# A nanobody against a bacterial clan AA aspartic protease

The starting design was a nanobody (VHH) that sat with all three CDRs against the strands and a neighbouring loop of a bacterial clan AA aspartic protease.

Target sequence: MITGTVNPDREATISLPLRGPDEREQEIEAVIDTGFNGFLTLPPAVIMALDLAFIGRGRAILANGSEDLFDIHEATVDWGDQTLSVEAEAADADPLVGTALLYGHDLRIHMVDGGVVTIARLTA

Starting nanobody: DVQLQESGGGSVQAGGSLTLSCTASGLVYGIIRMGWYRQAPGKERELIATIGVTGAFYYKDSVQGRFIITRDNTGDNTKSTVTLQMNRLKPEDTAVYYCNTKLLEVGEETWGQGTRVTVSS

A model of the two together, with the target as the first chain:
């Protein structure tokens, strides 16, 4: 089970341990975003600090209908009792956790200041 | 366990087209990326194209614009199929093409047995 808190901006957040090659490690705070269908977004500074390998590109359709390409890197995350290899989209903004990583889990948010966030695996 | 079934391949004249297919079965919901590597005789295996569960894509520069990787999102959830459409084939595309899957669990990969593609001048 993963736990987190609701921050002063009313965002559900969790602490997420990340690993890169050569035993590089960093713990980040990520915002839970159920409107984001990917795994994870990371700012370029974190990607550089952890030396995360480039593995491809994604496409986003912007609000004006145009297409934007963004770089995707491989990140290793501690996700509850699992160590997972996920796609991290490069974005110069606060880290997000998306539904690709939340899939198969029960997300509970006590939406109050300092409220508890829990993420637990769904049983069959 | 994930099991792979590869199909397609064969021989074609330069300028021709071929389609490779790879179907993964078993615990497929844990697959995050599928794609192909290729290996020509005496060369190192090289990554050609991948597609992720969210649609993220990669193409090696030498095949970009000629090869198209797609993922089939139809059918039951026990299978995951990707297709590599190879157009305007060149003799240098001659190789054994290996389907590869990458799983959410770190260090988990599955490789196909390989599909031979031969492009004649």
């Amino acid at each position: 089970m993963i736990t987190g808190t609701v921050n002063p901006d009313r965002e559900a957040t969790i602490s997420l341990p990340l690993r890169g090659p050569d035993e590089r490690e960093q713990e980040i705070e990520a915002v839970i975003d159920t409107g984001f269908n990917g795994f994870l977004t990371l700012p370029p500074a974190v990607i550089m600090a952890l030396d995360l390998a480039f593995i491809g590109r994604g496409r986003a359709i912007l609000a004006n209908g145009s297409e934007d390409l963004f770089d995707i890197h491989e990140a290793t995350v501690d996700w509850g009792d699992q160590t997972l290899s996920v796609e991290a989209e490069a974005a110069d903004a606060d880290p997000l956790v998306g539904t690709a990583l939340l899939y198969g889990h029960d997300l509970r948010i006590h939406m109050v200041d300092g409220g508890v966030v829990t993420i637990a695996r769904l049983t069959a | 366990d994930v099991q792979l079934q590869e199909s397609g391949g064969g021989s074609v004249q330069a300028g021709g087209s071929l389609t490779l297919s790879c179907t993964a079965s078993g615990l497929v919901y844990g697959i995050i990326r599928m794609g192909w590597y290729r290996q020509a005789p005496g060369k190192e295996r090289e990554l050609i194209a991948t597609i992720g569960v969210t649609g993220a894509f990669y193409y090696k520069d030498s095949v970009q614009g000629r090869f198209i990787i797609t993922r089939d999102n139809t059918g039951d959830n026990t299978k995951s199929t990707v297709t590599l459409q190879m157009n305007r084939l060149k003799p240098e595309d001659t190789a054994v093409y290996y389907c590869n899957t990458k799983l959410l669990e770190v260090g988990e990969e599955t490789w196909g047995q390989g599909t031979r593609v031969t492009v004649s001048s």

Numbering runs sequentially along each chain, not by an antibody scheme. The binder's Phe57 made a backbone hydrogen bond with target Arg57, and its Leu104 and Val106 did likewise with target Ser85 and Thr83. Binder Ile32, Val53, Thr54 and Leu104 gathered around target Phe39, while binder Arg33 formed a salt bridge with target Glu87.

Every structure, and every verdict on binding, came from computation rather than measurement. Each round made replacements in the incumbent, the best binder so far, and was compared with it.

## CDR2, CDR3 and the patch around target Phe39

Round 1 tried F57L in CDR2, and the design ranked lower. Leucine kept the backbone hydrogen bond but lost the ring's packing against target Arg57, Arg59 and Leu69. A flat ring probably covered those long side chains better.

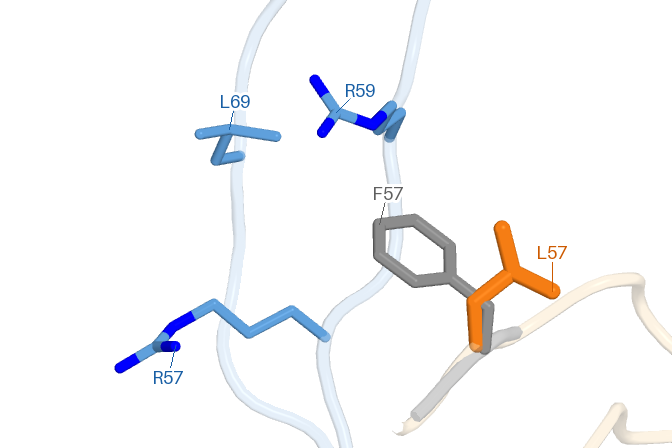
F57L beside target Arg57, Arg59 and Leu69, with the old side chain gray, the new one orange and target residues blue. Only one of the repeated predictions is pictured each time, with dashes for its possible hydrogen bonds; the description keeps to bonds found in a majority of the models.

With V53I in round 2, predicted affinity was essentially unchanged. Both side chains rested on target Phe39, so the extra carbon in CDR2 found no new partner, and valine stayed.

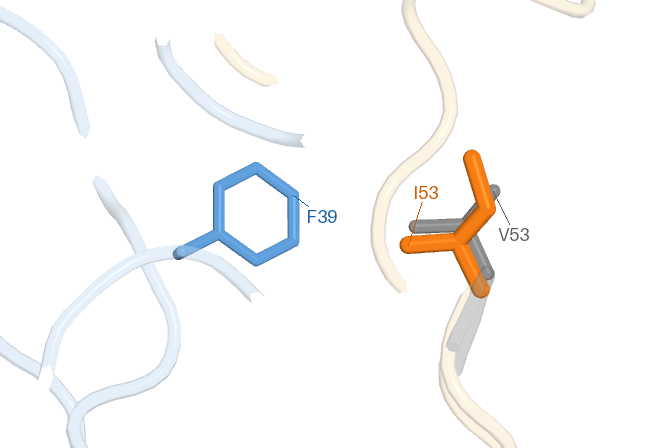
V53I next to target Phe39.

Round 3 brought L104M in CDR3, which ranked higher and became the incumbent. Like leucine, methionine lay against target Phe39 and Leu84 and bonded to the backbone of Ser85. Its flexible, unbranched chain may have fitted this hydrophobic patch more closely, though the unchanged partners did not explain the gain.

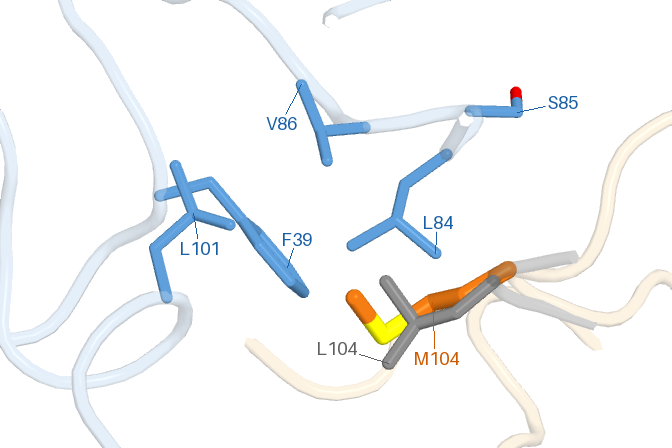
L104M among target Phe39, Leu84, Ser85, Val86 and Leu101.

## CDR2 along the target strand

Round 4 made the CDR2 replacement Y58E, and predicted affinity decreased sharply. In the incumbent, tyrosine only brushed target Ile55 and Gly56, and glutamate was similarly peripheral. However, binder Arg33 lost its salt bridge, by then with target Glu74, and binder Thr54 let go of target Phe39 and Glu87. The tyrosine may have helped position its neighbours.

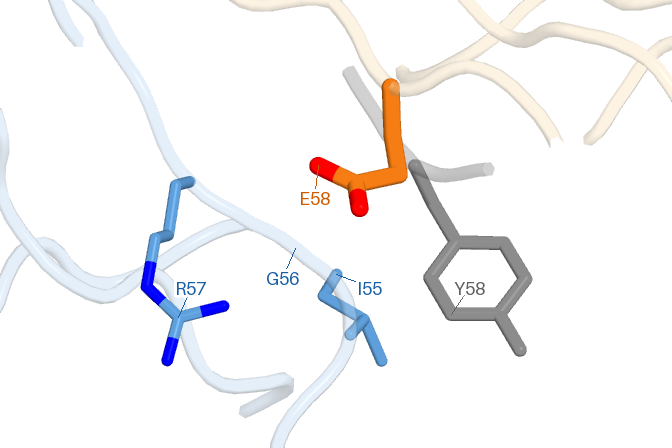
Y58E alongside target Ile55, Gly56 and Arg57.

G52N and Y58N in CDR2 joined E105R in CDR3 for round 5, and the design ranked far lower. The original residues had only grazed the target, near Glu87, Ile55 and Thr83 respectively. The variant could not be placed reliably, leaving no new contacts to interpret.

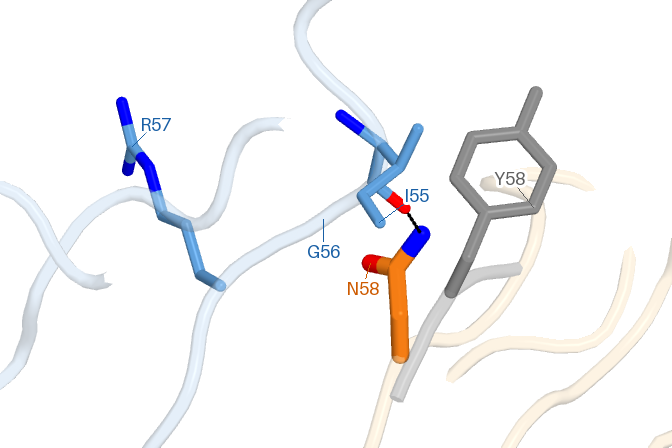
Y58N with target Ile55, Gly56 and Arg57.

Round 6 combined R33K in CDR1 with T54I and F57Y in CDR2, for a large decrease in predicted affinity. The old residues had supplied the salt bridge to target Glu74, a hydrogen bond to Glu87 and the ring packing around Arg59. Isoleucine lacks threonine's hydroxyl, but the binding geometry was too uncertain to blame any single replacement.

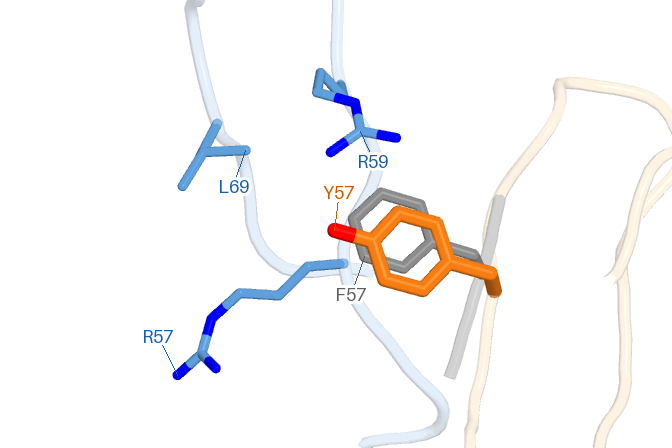
F57Y with target Arg57, Arg59 and Leu69.

F57N, alone in round 7, ranked far lower. The backbone bond survived, but the small polar amide did not replace the ring against target Arg57, Arg59 and Leu69. Binder Arg33 also parted from target Glu74, and binder Thr54 from target Phe39.

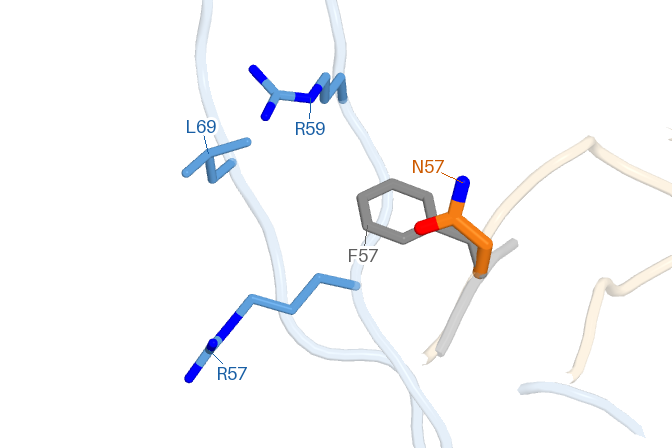
F57N facing target Arg57, Arg59 and Leu69.

In round 8, A56G and F57V in CDR2 came with V106D in CDR3, and the ranking hardly moved. Binder position 56 stayed in light contact, Val57 kept only its backbone bond, and Asp106 gave up valine's packing on target Thr83, Leu84 and Ser85. Meanwhile binder Met104 reached target Val86. Something apparently offset the losses, but its source was not isolated, and the incumbent stood.

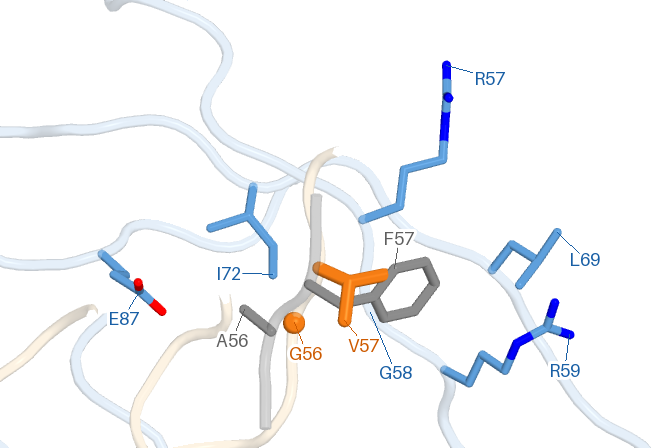
F57V and A56G near target Arg57, Gly58, Arg59, Leu69 and Ile72.

## Across the target's strands

Round 9 put I32F into CDR1 and T50I and G52L into CDR2; predicted affinity decreased steeply. Binder Phe32 left target Phe39 for strand residues including Ile55 and Glu87, and binder Leu52 pressed on target Ile55, Ile72 and Glu87, while position 50 remained marginal. Despite the added contacts, binder Phe57 and Met104 each lost some packing, suggesting that the bulk had displaced more useful interactions.

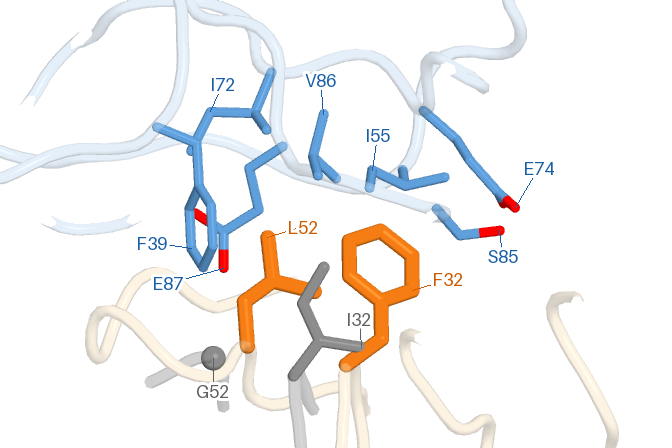
I32F and G52L amid target Phe39, Ile55, Ile72, Glu74 and Glu87.

Round 10 tested M104V, which ranked far below the incumbent. Valine held the backbone bond to target Ser85 but no longer packed against Phe39 or Leu84, and binder Arg33 lost its salt bridge. Given that leucine and methionine both reached this patch, valine was probably too short.

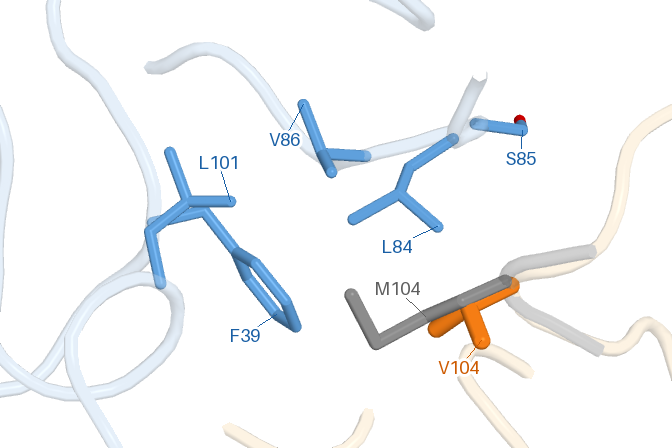
M104V among target Phe39, Leu84, Ser85, Val86 and Leu101.

After Y58S in round 11, predicted affinity decreased greatly. Serine skimmed target Ile55 and Gly56 just as tyrosine had, but the adjacent binder Phe57 lost its side-chain packing. Since serine is neutral, the missing ring looked a likelier common cause for this and Y58E than charge.

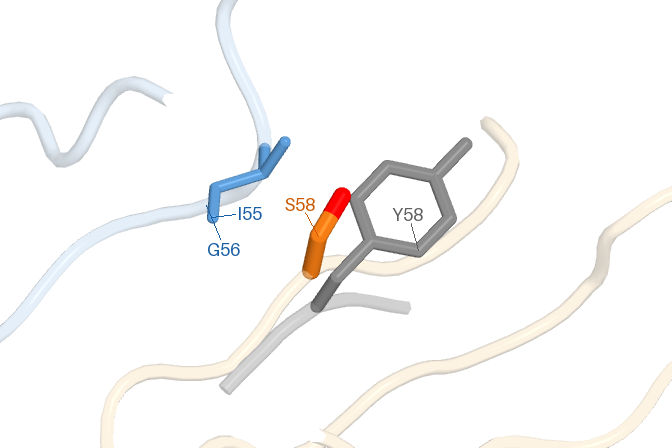
Y58S beside target Ile55 and Gly56.

F57I followed in round 12 and ranked lower. As with leucine, the backbone bond remained while the packing on target Arg57, Arg59 and Leu69 disappeared. Hydrophobicity alone seemed no substitute for the ring's shape and reach.

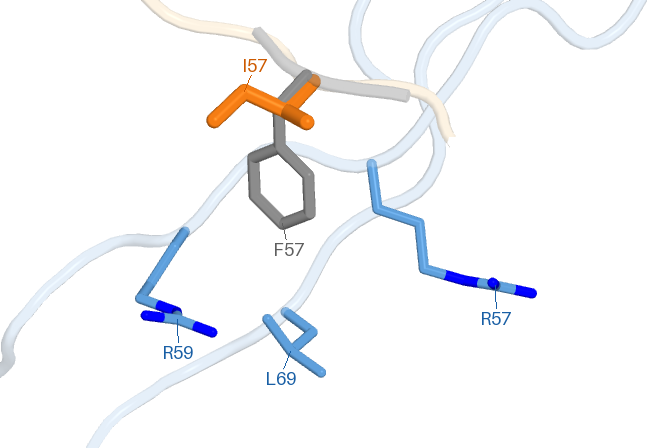
F57I facing target Arg57, Arg59 and Leu69.

## CDR1 and the strand carrying target Glu87

Round 13 introduced I32L in CDR1, and predicted affinity increased, so leucine was carried forward. It kept isoleucine's contact with target Phe39 and added Ser85, Val86 and Glu87. Moving the branch one carbon outward apparently let a side chain of the same size span both loop and strand.

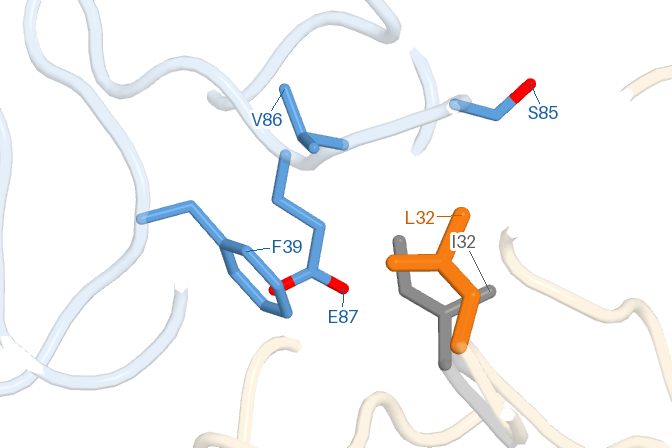
I32L with target Phe39, Ser85, Val86 and Glu87.

Round 14 changed each CDR, with G30R, A56G and L103M, and the result ranked higher, becoming the incumbent. The new residues made only glancing contact: binder Arg30 with target Gln82 and Leu84, and binder Met103 with target Ser85, while binder Gly56 gave up alanine's packing on target Ile72.

Elsewhere, binder Arg33 switched its salt bridge from target Glu74 to Glu87, packed against that glutamate and hydrogen-bonded to the backbone of target Ile55. This may have outweighed binder Thr54 leaving target Phe39 and binder Phe57 leaving target Leu69, but no single replacement could be credited.

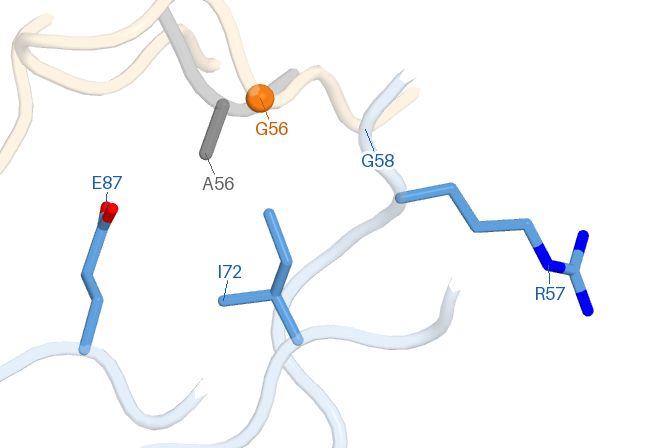
A56G near target Arg57, Gly58, Ile72 and Glu87.

Round 15 combined the reversions R30G and G56A with L32Q, and predicted affinity decreased. Binder Gln32 traded leucine's packing for hydrogen bonds to target Ser85, and binder Gly30 had no stable contact. Binder Ala56, Thr54 and Phe57 regained contacts with target Ile72, Glu87 and Leu69 respectively, but binder Arg33 lost its recent gains. Either that or the polar residue at 32 could have been responsible, and none of the replacements was kept.

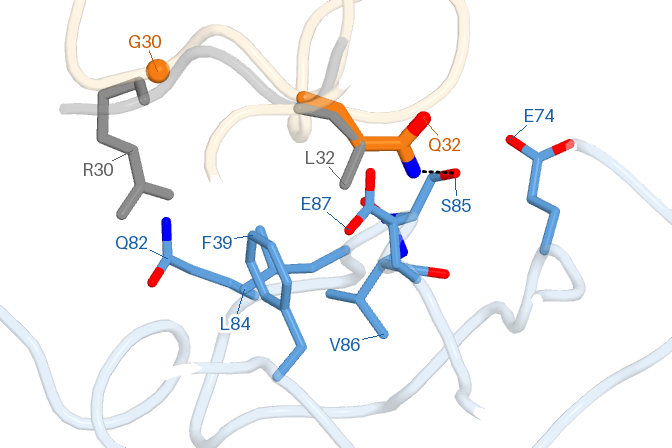
L32Q and R30G with target Phe39, Gln82, Leu84, Ser85, Val86 and Glu87.

## The whole interface

The best design came from round 14. It carried G30R, I32L, A56G, L103M and L104M, and ranked far higher than the start, with a confidently predicted interface.

Its sequence: DVQLQESGGGSVQAGGSLTLSCTASGLVYRILRMGWYRQAPGKERELIATIGVTGGFYYKDSVQGRFIITRDNTGDNTKSTVTLQMNRLKPEDTAVYYCNTKMMEVGEETWGQGTRVTVSS

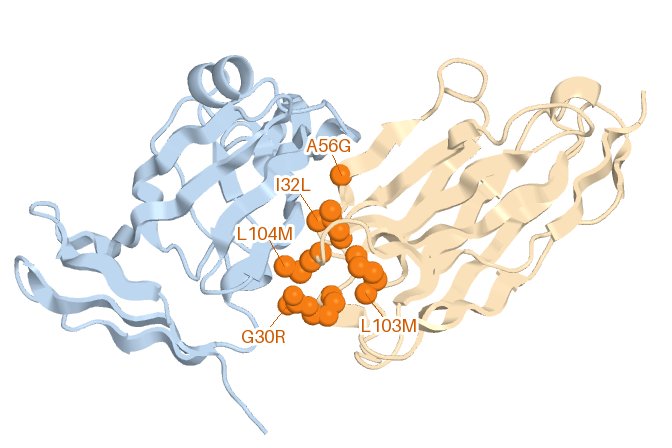
The final complex, with the target pale blue, the binder pale orange and side chains that differ from the start as orange spheres.

The predictions favored hydrophobic cover around target Phe39: leucine at binder position 32, methionine at 104, and valine or isoleucine at 53. They also favored phenylalanine at binder 57, lying against target Arg57 and Arg59, and the best design paired binder Arg33 with target Glu87. Backbone hydrogen bonds from binder 57 and 104 tied the loops to the target's strands, but they persisted in lower-ranked designs too, so the side chains appeared to make the difference.

The changes to avoid, by these predictions, were shortening binder 104 to valine, removing the ring at 57 without compensation, and adding bulk at 32, 50 and 52 together. Binder Tyr58 was also best left in place, however little it touched the target.